Substitutions in an antibody Fv against a KTSC domain-containing protein from Alteribacter

Target sequence: MEMEFVQINDQQVKSLAYDDMNQQLHVRYQNGEYLVYYGVKKADYVALQGTADTAGFIDSKIALDYRSERMN

Starting Fv, with VH and VL each numbered sequentially: VH: EVQLLESGGGLVQPGGSLRLSCAASGFTLSDYYTSWVRQAPGKGLEWVSAIQRRSSNTYYADSVKGRFTISRDNSKNTLYLQMNSLRAEDTAVYYCVKHLLYIVGSPPDDSQSWGRGTTVTVSS VL: QSVLTQPPSVSEAPGQRVTIACSGSSSNIGSALVSWYQQLPGKAPTLLIYYTNKRPSGVSDRFSGSKSGTSASLAISGLQSEDEADYYCAAYDSSVGGDVFGGGTKVTVL

Here is the predicted structure of the unmutated complex.
């Protein structure tokens, strides 16, 4: 499965990728942090791609609904 | 000081029910991903169930799905595991676990805690 | 079953180094970070390593973790009698939708 990071125009989030096979949302931040959220439903990733406030959506929805780990 | 205290274990016949409780102190339970992990006598650790922080999203191992229900009462700062249709293979020590919390841009919270466990014995 | 595989036991003399292997798959160790737990006799498990190679406050730097591909390893250097315990690896597994554990490794200090 090829996973491509999409660059985001956001003050906090640099890029996103979605691993459909493992249902993982990969988030790279402008400050250099890299987080992976586990078990993320595809519908939530699609909603995230459509939001005007990427960091806000992650903080108010993704981070509350899904467990994460810091990869770096 | 963070503490987790499990209770509600005991001896029960196959097909019976028990409700386990995990009273938390020193932290707000709903701020953390929390789980139940069990250990059969002389055996290893097995994940049973988990509940997300703040939300009501819940997860179950296949071996307990449909029989066990995890829940949280925020006013009592307590995690529960309702166990129905108990089987001999459910015999174990059940641990309550507070998982690590990481918030972007903050120092990591590397404090994971386990309770001392409560024993469930399912036997005729 | 989708349980991670560990050797059942390892033994070494005091001061020596032991390594505990943990073998998994692409749905767990291959895509998620690894935790290690220490369980002293008669006690609840405690977190020893998180995020593959990080130590919680209070854990000696004699303990180290790593992973490669679908396998992980815990190393204990300068082995001491207090290190006698069972050690478990764990990782999130995307097929299970939760954590999976290894079968545990008993460390004996000779």
């Amino acid at each position: 499965m090829e996973m491509e990071f999409v660059q985001i125009n956001d003050q906090q989030v640099k890029s996103l990728a979605y691993d459909d096979m493992n249902q993982q949302l990969h988030v790279r931040y402008q400050n250099g942090e890299y987080l992976v959220y586990y078990g993320v439903k595809k519908a939530d990733y699609v909603a995230l791609q459509g939001t005007a406030d990427t960091a806000g959506f992650i903080d108010s929805k993704i981070a509350l609904d899904y467990r994460s780990e810091r990869m770096n | 000081e963070v503490q987790l205290l499990e209770s509600g274990g005991g001896l029960v016949q196959p097909g019976g029910s028990l409700r386990l409780s995990c009273a938390a102190s020193g932290f707000t339970l709903s701020d953390y991903y929390t789980s139940w992990v069990r250990q059969a006598p002389g055996k290893g650790l097995e994940w049973v169930s988990a509940i997300q922080r703040r939300s009501s999203n819940t997860y179950y191992a296949d071996s307990v799905k449909g029989r066990f229900t995890i829940s949280r009462d925020n006013s009592k700062n307590t995690l529960y595991l309702q166990m129905n249709s108990l089987r001999a293979e459910d015999t174990a020590v059940y641990y309550c676990v507070k998982h690590l919390l990481y918030i972007v841009g903050s120092p990591p919270d590397d404090s994971q805690s386990w309770g001392r466990g409560t024993t469930v014995t399912v036997s005729s | 079953q989708s349980v991670l595989t560990q050797p059942p036991s390892v033994s070494e003399a005091p001061g020596q180094r032991v390594t505990i292997a943990c073998s998994g798959s692409s749905s767990n160790i291959g895509s998620a970070l690894v935790s290690w737990y220490q369980q002293l006799p008669g006690k609840a498990p405690t977190l020893l390593i998180y995020y593959t190679n990080k130590r919680p406050s209070g854990v000696s730097d004699r303990f180290s973790g790593s992973k490669s591909g679908t396998s992980a390893s815990l190393a204990i250097s300068g082995l001491q009698s207090e290190d006698e315990a069972d050690y478990y690896c764990a990782a999130y597994d995307s097929s299970v939708g939760g954590d999976v554990f290894g079968g545990g490794t008993k460390v004996t200090v000779l």

None of these binders was made or assayed; all structures and binding effects are predictions.

Mutant 1 carried VH I103T in CDR-H3 and VL T52S in CDR-L2. Neither old residue had a lasting contact with the target. In predicted binding, the pair was superior to the starting design and was kept. The new residues also stayed clear of the target, although VL Ser31 gained a side-chain hydrogen bond to target Gln24. Any benefit was presumably indirect.

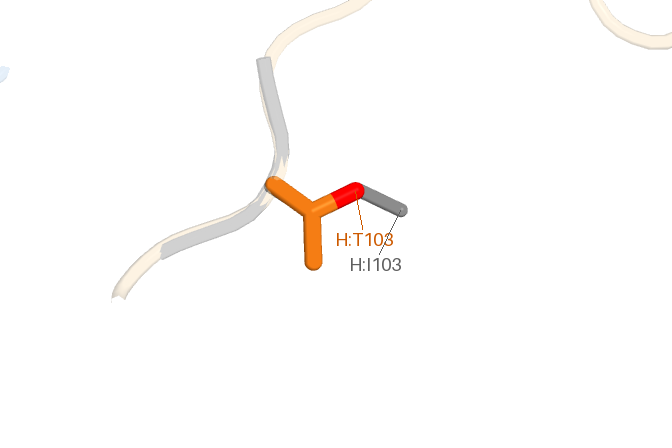
VH I103T, with no target residue near enough to draw; close-ups show old side chains in gray, new ones in orange and target residues in blue. In every panel, a dashed line is a polar contact in that particular model; only those that persist from model to model count as bonds in the text.

Mutant 2 added VL L33H in CDR-L1 and VL Y92I in CDR-L3. Leu33 had lain against target Glu69 and Met71, its backbone hydrogen-bonded to Glu69, and Tyr92 against target Tyr38. The pair was predicted to benefit binding and was carried forward. His33 kept those contacts and added a hydrogen bond to the target Arg70 backbone. Ile92 reached target Arg67 and Glu69 as well as Tyr38, and VH His99 hydrogen-bonded to Arg67, while VL Ser31 lost its backbone bond to target Gln24. A polar ring and a more compact hydrophobe may both have fitted better.

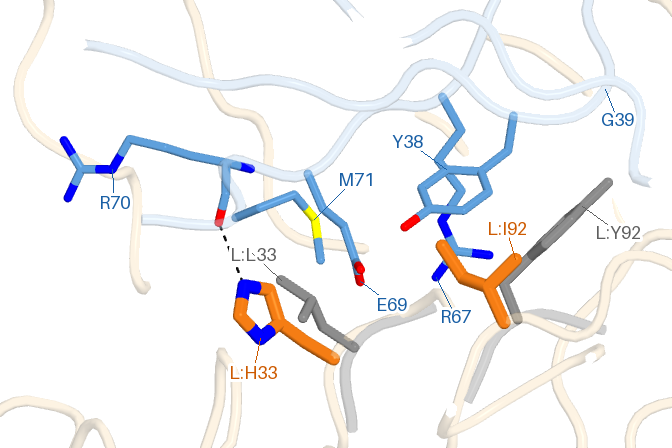
VL L33H and Y92I beside target Tyr38, Arg67, Glu69, Arg70 and Met71.

Mutant 3 combined VH V104L in CDR-H3 with VL Y51F in CDR-L2. Val104 had rested on target Tyr29 and Leu35, and Tyr51 on target Glu69 and Arg70. Checked in silico, this looked like a downgrade from the best design so far. Leu104 traded Leu35 for target Glu33, Phe51 lost Glu69, and VH Tyr102 lost its hold on Glu33 and Leu35. The longer leucine may have crowded the loop.

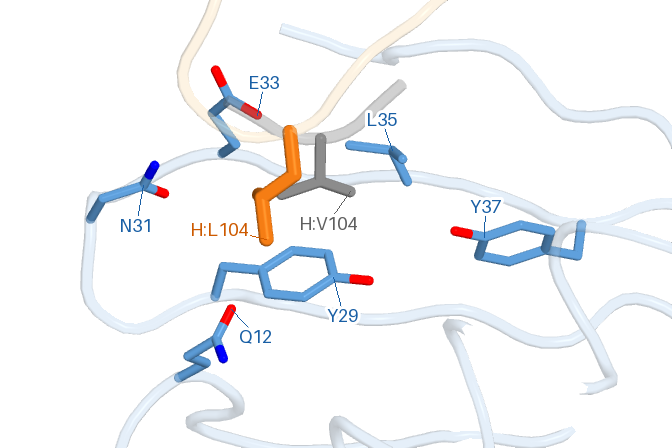
VH V104L near target Tyr29, Glu33 and Leu35.

Mutant 4 paired VH V104M, at the same Tyr29 and Leu35 patch, with VL H33A, where histidine had engaged target Glu69, Arg70 and Met71. Predicted binding was inferior to the best design so far. Met104 touched only Tyr29, Ala33 kept only Glu69, and VH Tyr102 lost its hydrogen bond to Arg70. Alanine probably left the target's C-terminal stretch poorly covered, though methionine may have shared the blame.

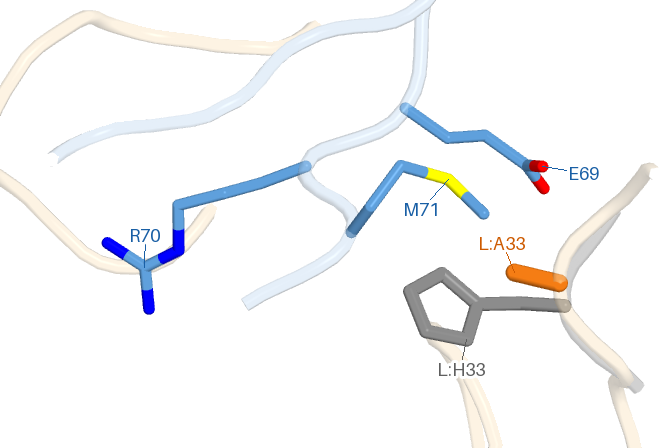
VL H33A beside target Glu69, Arg70 and Met71.

Mutant 5 carried VH Y33V in CDR-H1 and VH S55T in CDR-H2. Tyr33 had leaned on target Arg67, and Ser55 on target Asp65. The pair was predicted to harm binding. Val33 still met Arg67, but Thr55 lost touch with the target. Valine may have been a poor substitute for a flat ring against arginine.

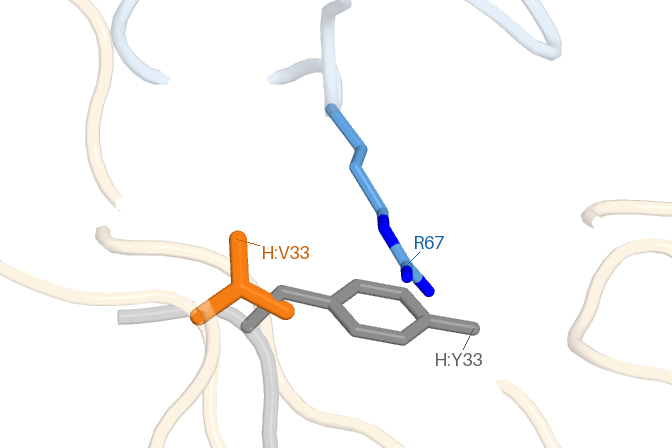
VH Y33V next to target Arg67.

Mutant 6 introduced VL I92R and VL S94K in CDR-L3. Ile92 had contacted target Tyr38, Arg67 and Glu69, and Ser94 target Asn22. In silico, this looked like a severe downgrade. Lys94 stayed on Asn22, while Arg92 kept only the Tyr38 contact and put its positive charge close to Arg67. The hydrogen bonds from VH His99 to Arg67 and from VL Ser31 to target Gln24 disappeared. Charge repulsion was the likeliest cause.

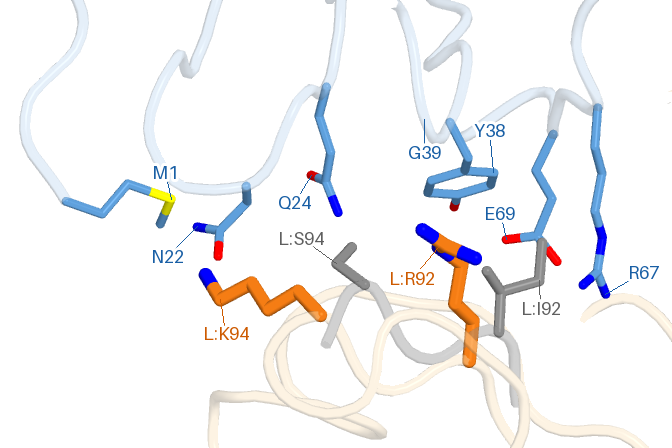
VL I92R and S94K near target Asn22, Tyr38, Arg67 and Glu69.

Mutant 7 made VH R53Y and VH S55L in CDR-H2, where the old residues had touched target Leu64 and Asp65, respectively. The model put its binding on par with the best design so far, and it was not kept. Each new side chain met the same partner as before, suggesting that this edge tolerated quite different chemistry.

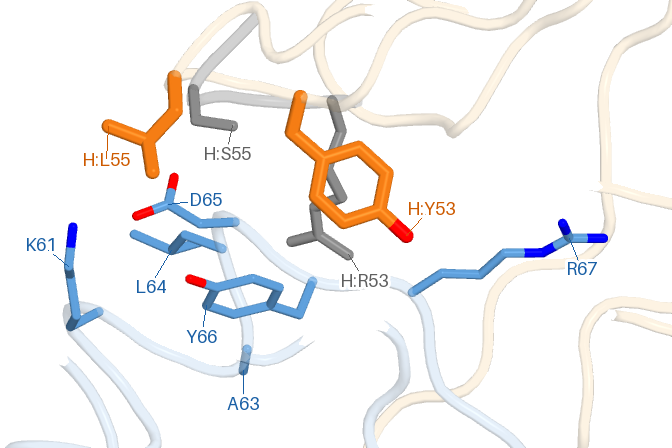
VH R53Y and S55L beside target Leu64 and Asp65.

Mutant 8 combined VH Y102I in CDR-H3 with VL S27G in CDR-L1. Tyr102 had hydrogen-bonded to target Glu33 and Arg70 and lain against Arg70 and target Leu35; Ser27 had only grazed target Asn22. The computed effect on binding was harmful. Ile102 touched only target Glu69, and Gly27 remained peripheral. Losing the tyrosine's reach and hydroxyl probably mattered most, despite a new bond from the VH Ser106 backbone to Arg70.

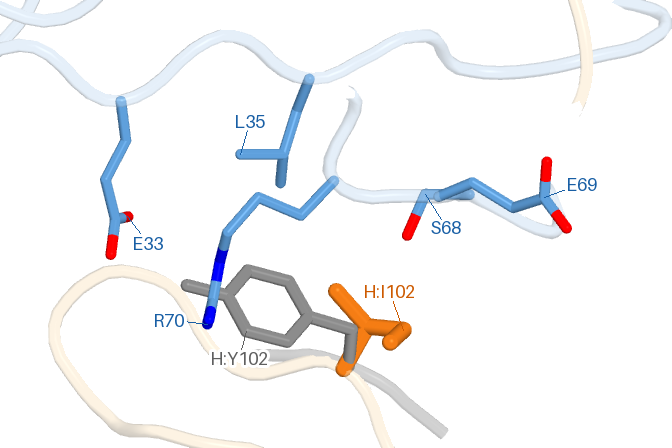
VH Y102I among target Glu33, Leu35, Glu69 and Arg70.

Mutant 9 paired VH Q52R in CDR-H2 with the reversion VL I92Y. Gln52 had rested on target Tyr66, and Ile92 on target Tyr38, Arg67 and Glu69. In silico, it looked like a weaker binder. Arg52 spread over target Asp65, Tyr66 and Arg67, but Tyr92 met only Tyr38, and VH His99 lost its bond to Arg67. This was consistent with isoleucine suiting VL 92, although another arginine near Arg67 could also have hurt.

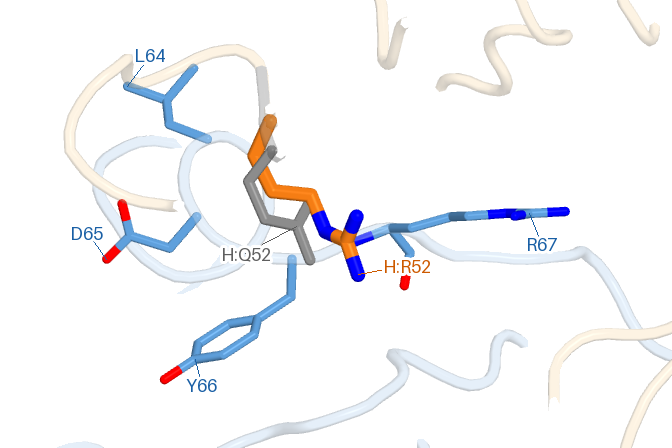
VH Q52R against target Asp65, Tyr66 and Arg67.

Mutant 10 carried VH G105N in CDR-H3 and VL D99S in CDR-L3. The Gly105 backbone had hydrogen-bonded to target Glu33, and Asp99 had formed a salt bridge with target Arg67. Predicted binding was far inferior to the best design so far. The model could not place the binder reliably, so no new contacts could be read. Losing the charge pair or cramping the loop could each have been responsible.

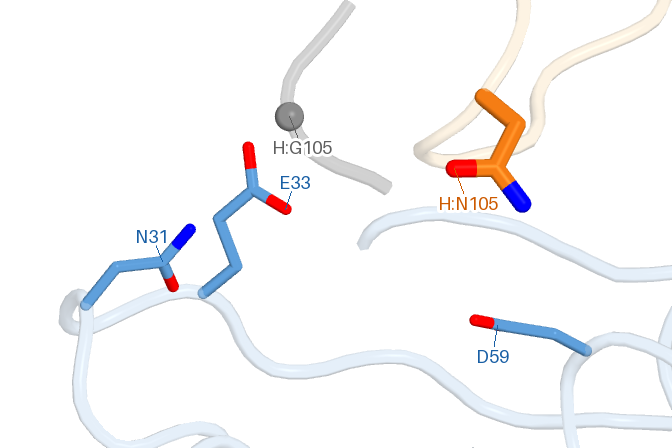
VH G105N, overlaid on the earlier design's pose, near target Asn31, Glu33 and Asp59.

Mutant 11 made VH Q52L, at the target Tyr66 contact, and VL S31T in CDR-L1, where serine had hydrogen-bonded to target Gln24 and, through its backbone, to target Tyr38. For predicted binding, the pair was inconsequential and was set aside. Thr31 preserved those bonds, presumably helped by its own hydroxyl. Leu52 only brushed target Asp65, while VH Tyr33 gained a hydrogen bond to target Arg67, perhaps in compensation.

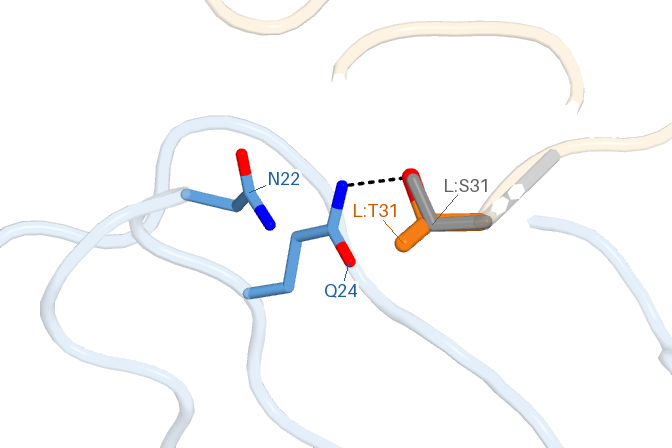
VL S31T beside target Asn22 and Gln24.

Mutant 12 combined VH P108N, at a CDR-H3 position without stable target contact, with VL D99S, at the salt bridge to target Arg67. Checked in silico, it looked like a major downgrade, again with no trustworthy binding geometry. D99S was common to both such mutants, which pointed to the lost negative charge, though it was never tried alone.

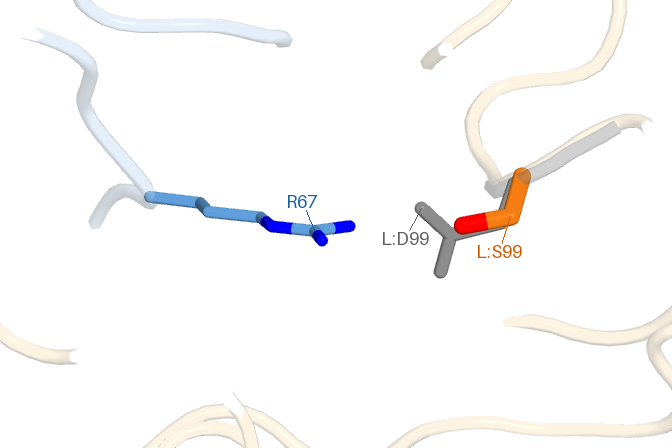
VL D99S, overlaid on the earlier design's pose, beside target Arg67.

Mutant 13 paired VH G105N with VL D99E, altering the residues that had bonded to target Glu33 and Arg67, respectively. Modelled binding fell far below the best design so far. Glu99 retained the salt bridge, but Asn105 lost the Glu33 bond and only skimmed target Asp59, and VH Tyr102 lost its bond to target Arg70. The loop probably needed glycine's small size or flexibility, although the longer acid may also have cost something.

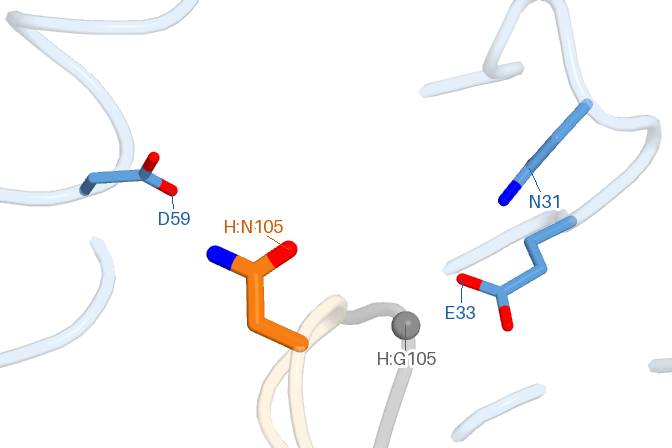
VH G105N near target Asn31, Glu33 and Asp59.

Mutant 14 carried VH R54G in CDR-H2 and VL Y51L in CDR-L2. Arg54 had touched target Leu64 and shared a backbone hydrogen bond with it; Tyr51 had covered target Glu69 and Arg70. The predicted effect on binding was negligible, and neither substitution was kept. Gly54 retained the backbone bond, which needs no side chain, and Leu51 retained Glu69. VH Tyr102 lost its hydrogen bonds and shifted onto target Ser68 and Glu69, while VH Ser55 bonded to target Asp65. The contacts did not clearly explain why this evened out.

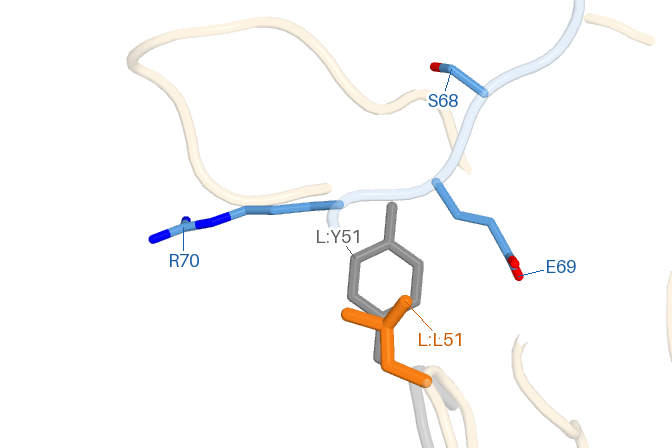
VL Y51L beside target Ser68, Glu69 and Arg70.

Mutant 15 made VH Y102N and VH P108S in CDR-H3. Tyr102 had spanned target Glu33, Leu35 and Arg70, whereas Pro108 had stood clear. In silico, this looked like a downgrade. Asn102 settled against target Ser68 and Glu69 and bonded to the Arg70 backbone, which residue Ser108 also grazed. VH Gln52, Arg53 and Ser55 lost packing contacts, though new hydrogen bonds appeared. Like isoleucine, asparagine may have been too small to replace the ring.

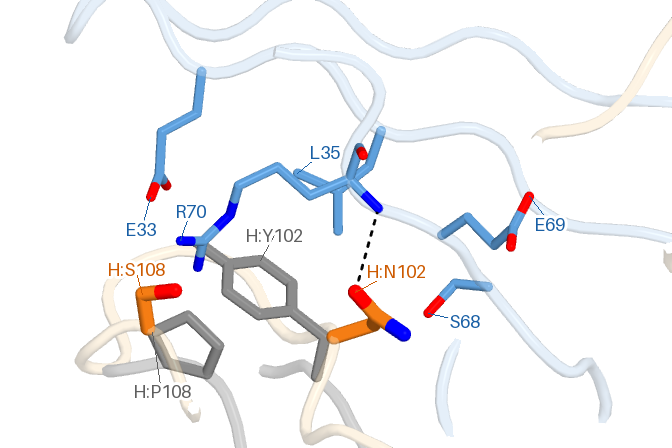
VH Y102N and P108S near target Glu33, Leu35, Ser68, Glu69 and Arg70.

Mutant 16 combined VH Y33H in CDR-H1 with VH Q52N in CDR-H2. The old residues had rested on target Arg67 and Tyr66, respectively. In predicted binding, the pair was superior to the best design so far and was kept. His33 lay against both and hydrogen-bonded to the Tyr66 backbone, and Asn52 bonded to the target Asp65 backbone. VH Arg53 gained a backbone bond with target Leu64, and VH Ser56 a bond to Asp65. Shorter polar side chains plausibly let the loops settle closer, outweighing the approach of VH Arg54 to the like-charged target Lys61.

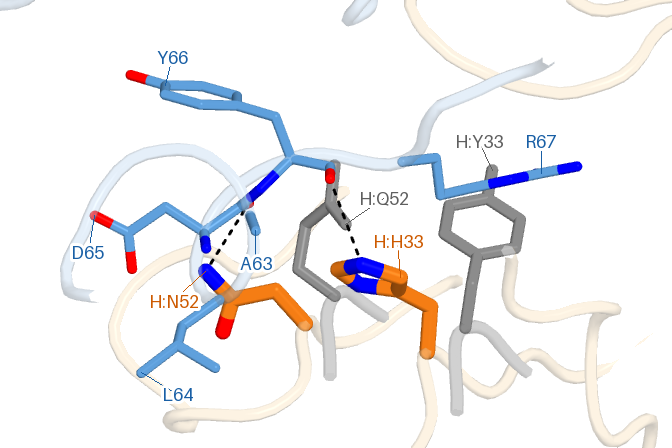
VH Y33H and Q52N along target Leu64, Asp65, Tyr66 and Arg67.

Mutant 16 was the best design overall, with a confidently modelled interface and far better predicted binding than the start. It carried VH Y33H, Q52N and I103T, and VL L33H, T52S and Y92I.

Final sequence: VH: EVQLLESGGGLVQPGGSLRLSCAASGFTLSDYHTSWVRQAPGKGLEWVSAINRRSSNTYYADSVKGRFTISRDNSKNTLYLQMNSLRAEDTAVYYCVKHLLYTVGSPPDDSQSWGRGTTVTVSS VL: QSVLTQPPSVSEAPGQRVTIACSGSSSNIGSAHVSWYQQLPGKAPTLLIYYSNKRPSGVSDRFSGSKSGTSASLAISGLQSEDEADYYCAAIDSSVGGDVFGGGTKVTVL

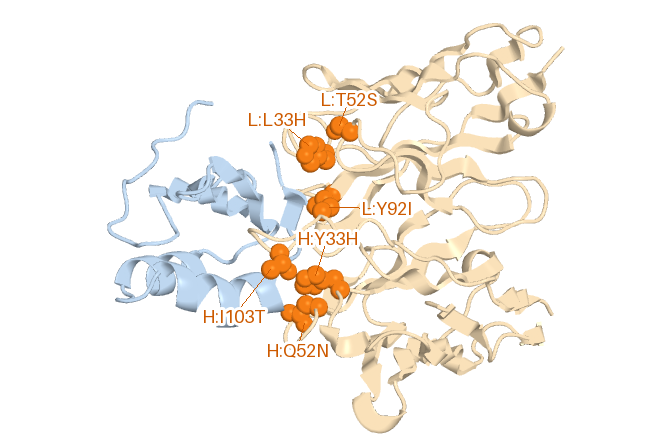
The final complex, with the target in pale blue, the binder in pale orange and side chains that differ from the start as orange spheres.

The predictions favored a binder that followed the target from Ala63 to Met71, centered on Arg67. Around that arginine they preferred aspartate at VL 99, a compact hydrophobe at VL 92 and a ring at VH 33. Histidines at VH 33 and VL 33 and asparagine at VH 52 supplied hydrogen bonds to the target backbone. Toward target Tyr29, Glu33 and Leu35, the favored residues were VH Tyr102, Val104 and Gly105, while a small hydroxyl side chain at VL 31 suited target Gln24. VH 53 to 55 appeared more forgiving.

The predictions argued against positive charge at VL 92, removing the acid at VL 99, enlarging VH 104 or 105, and shrinking VH 102. Because all substitutions came in pairs, each single-position preference remained an inference.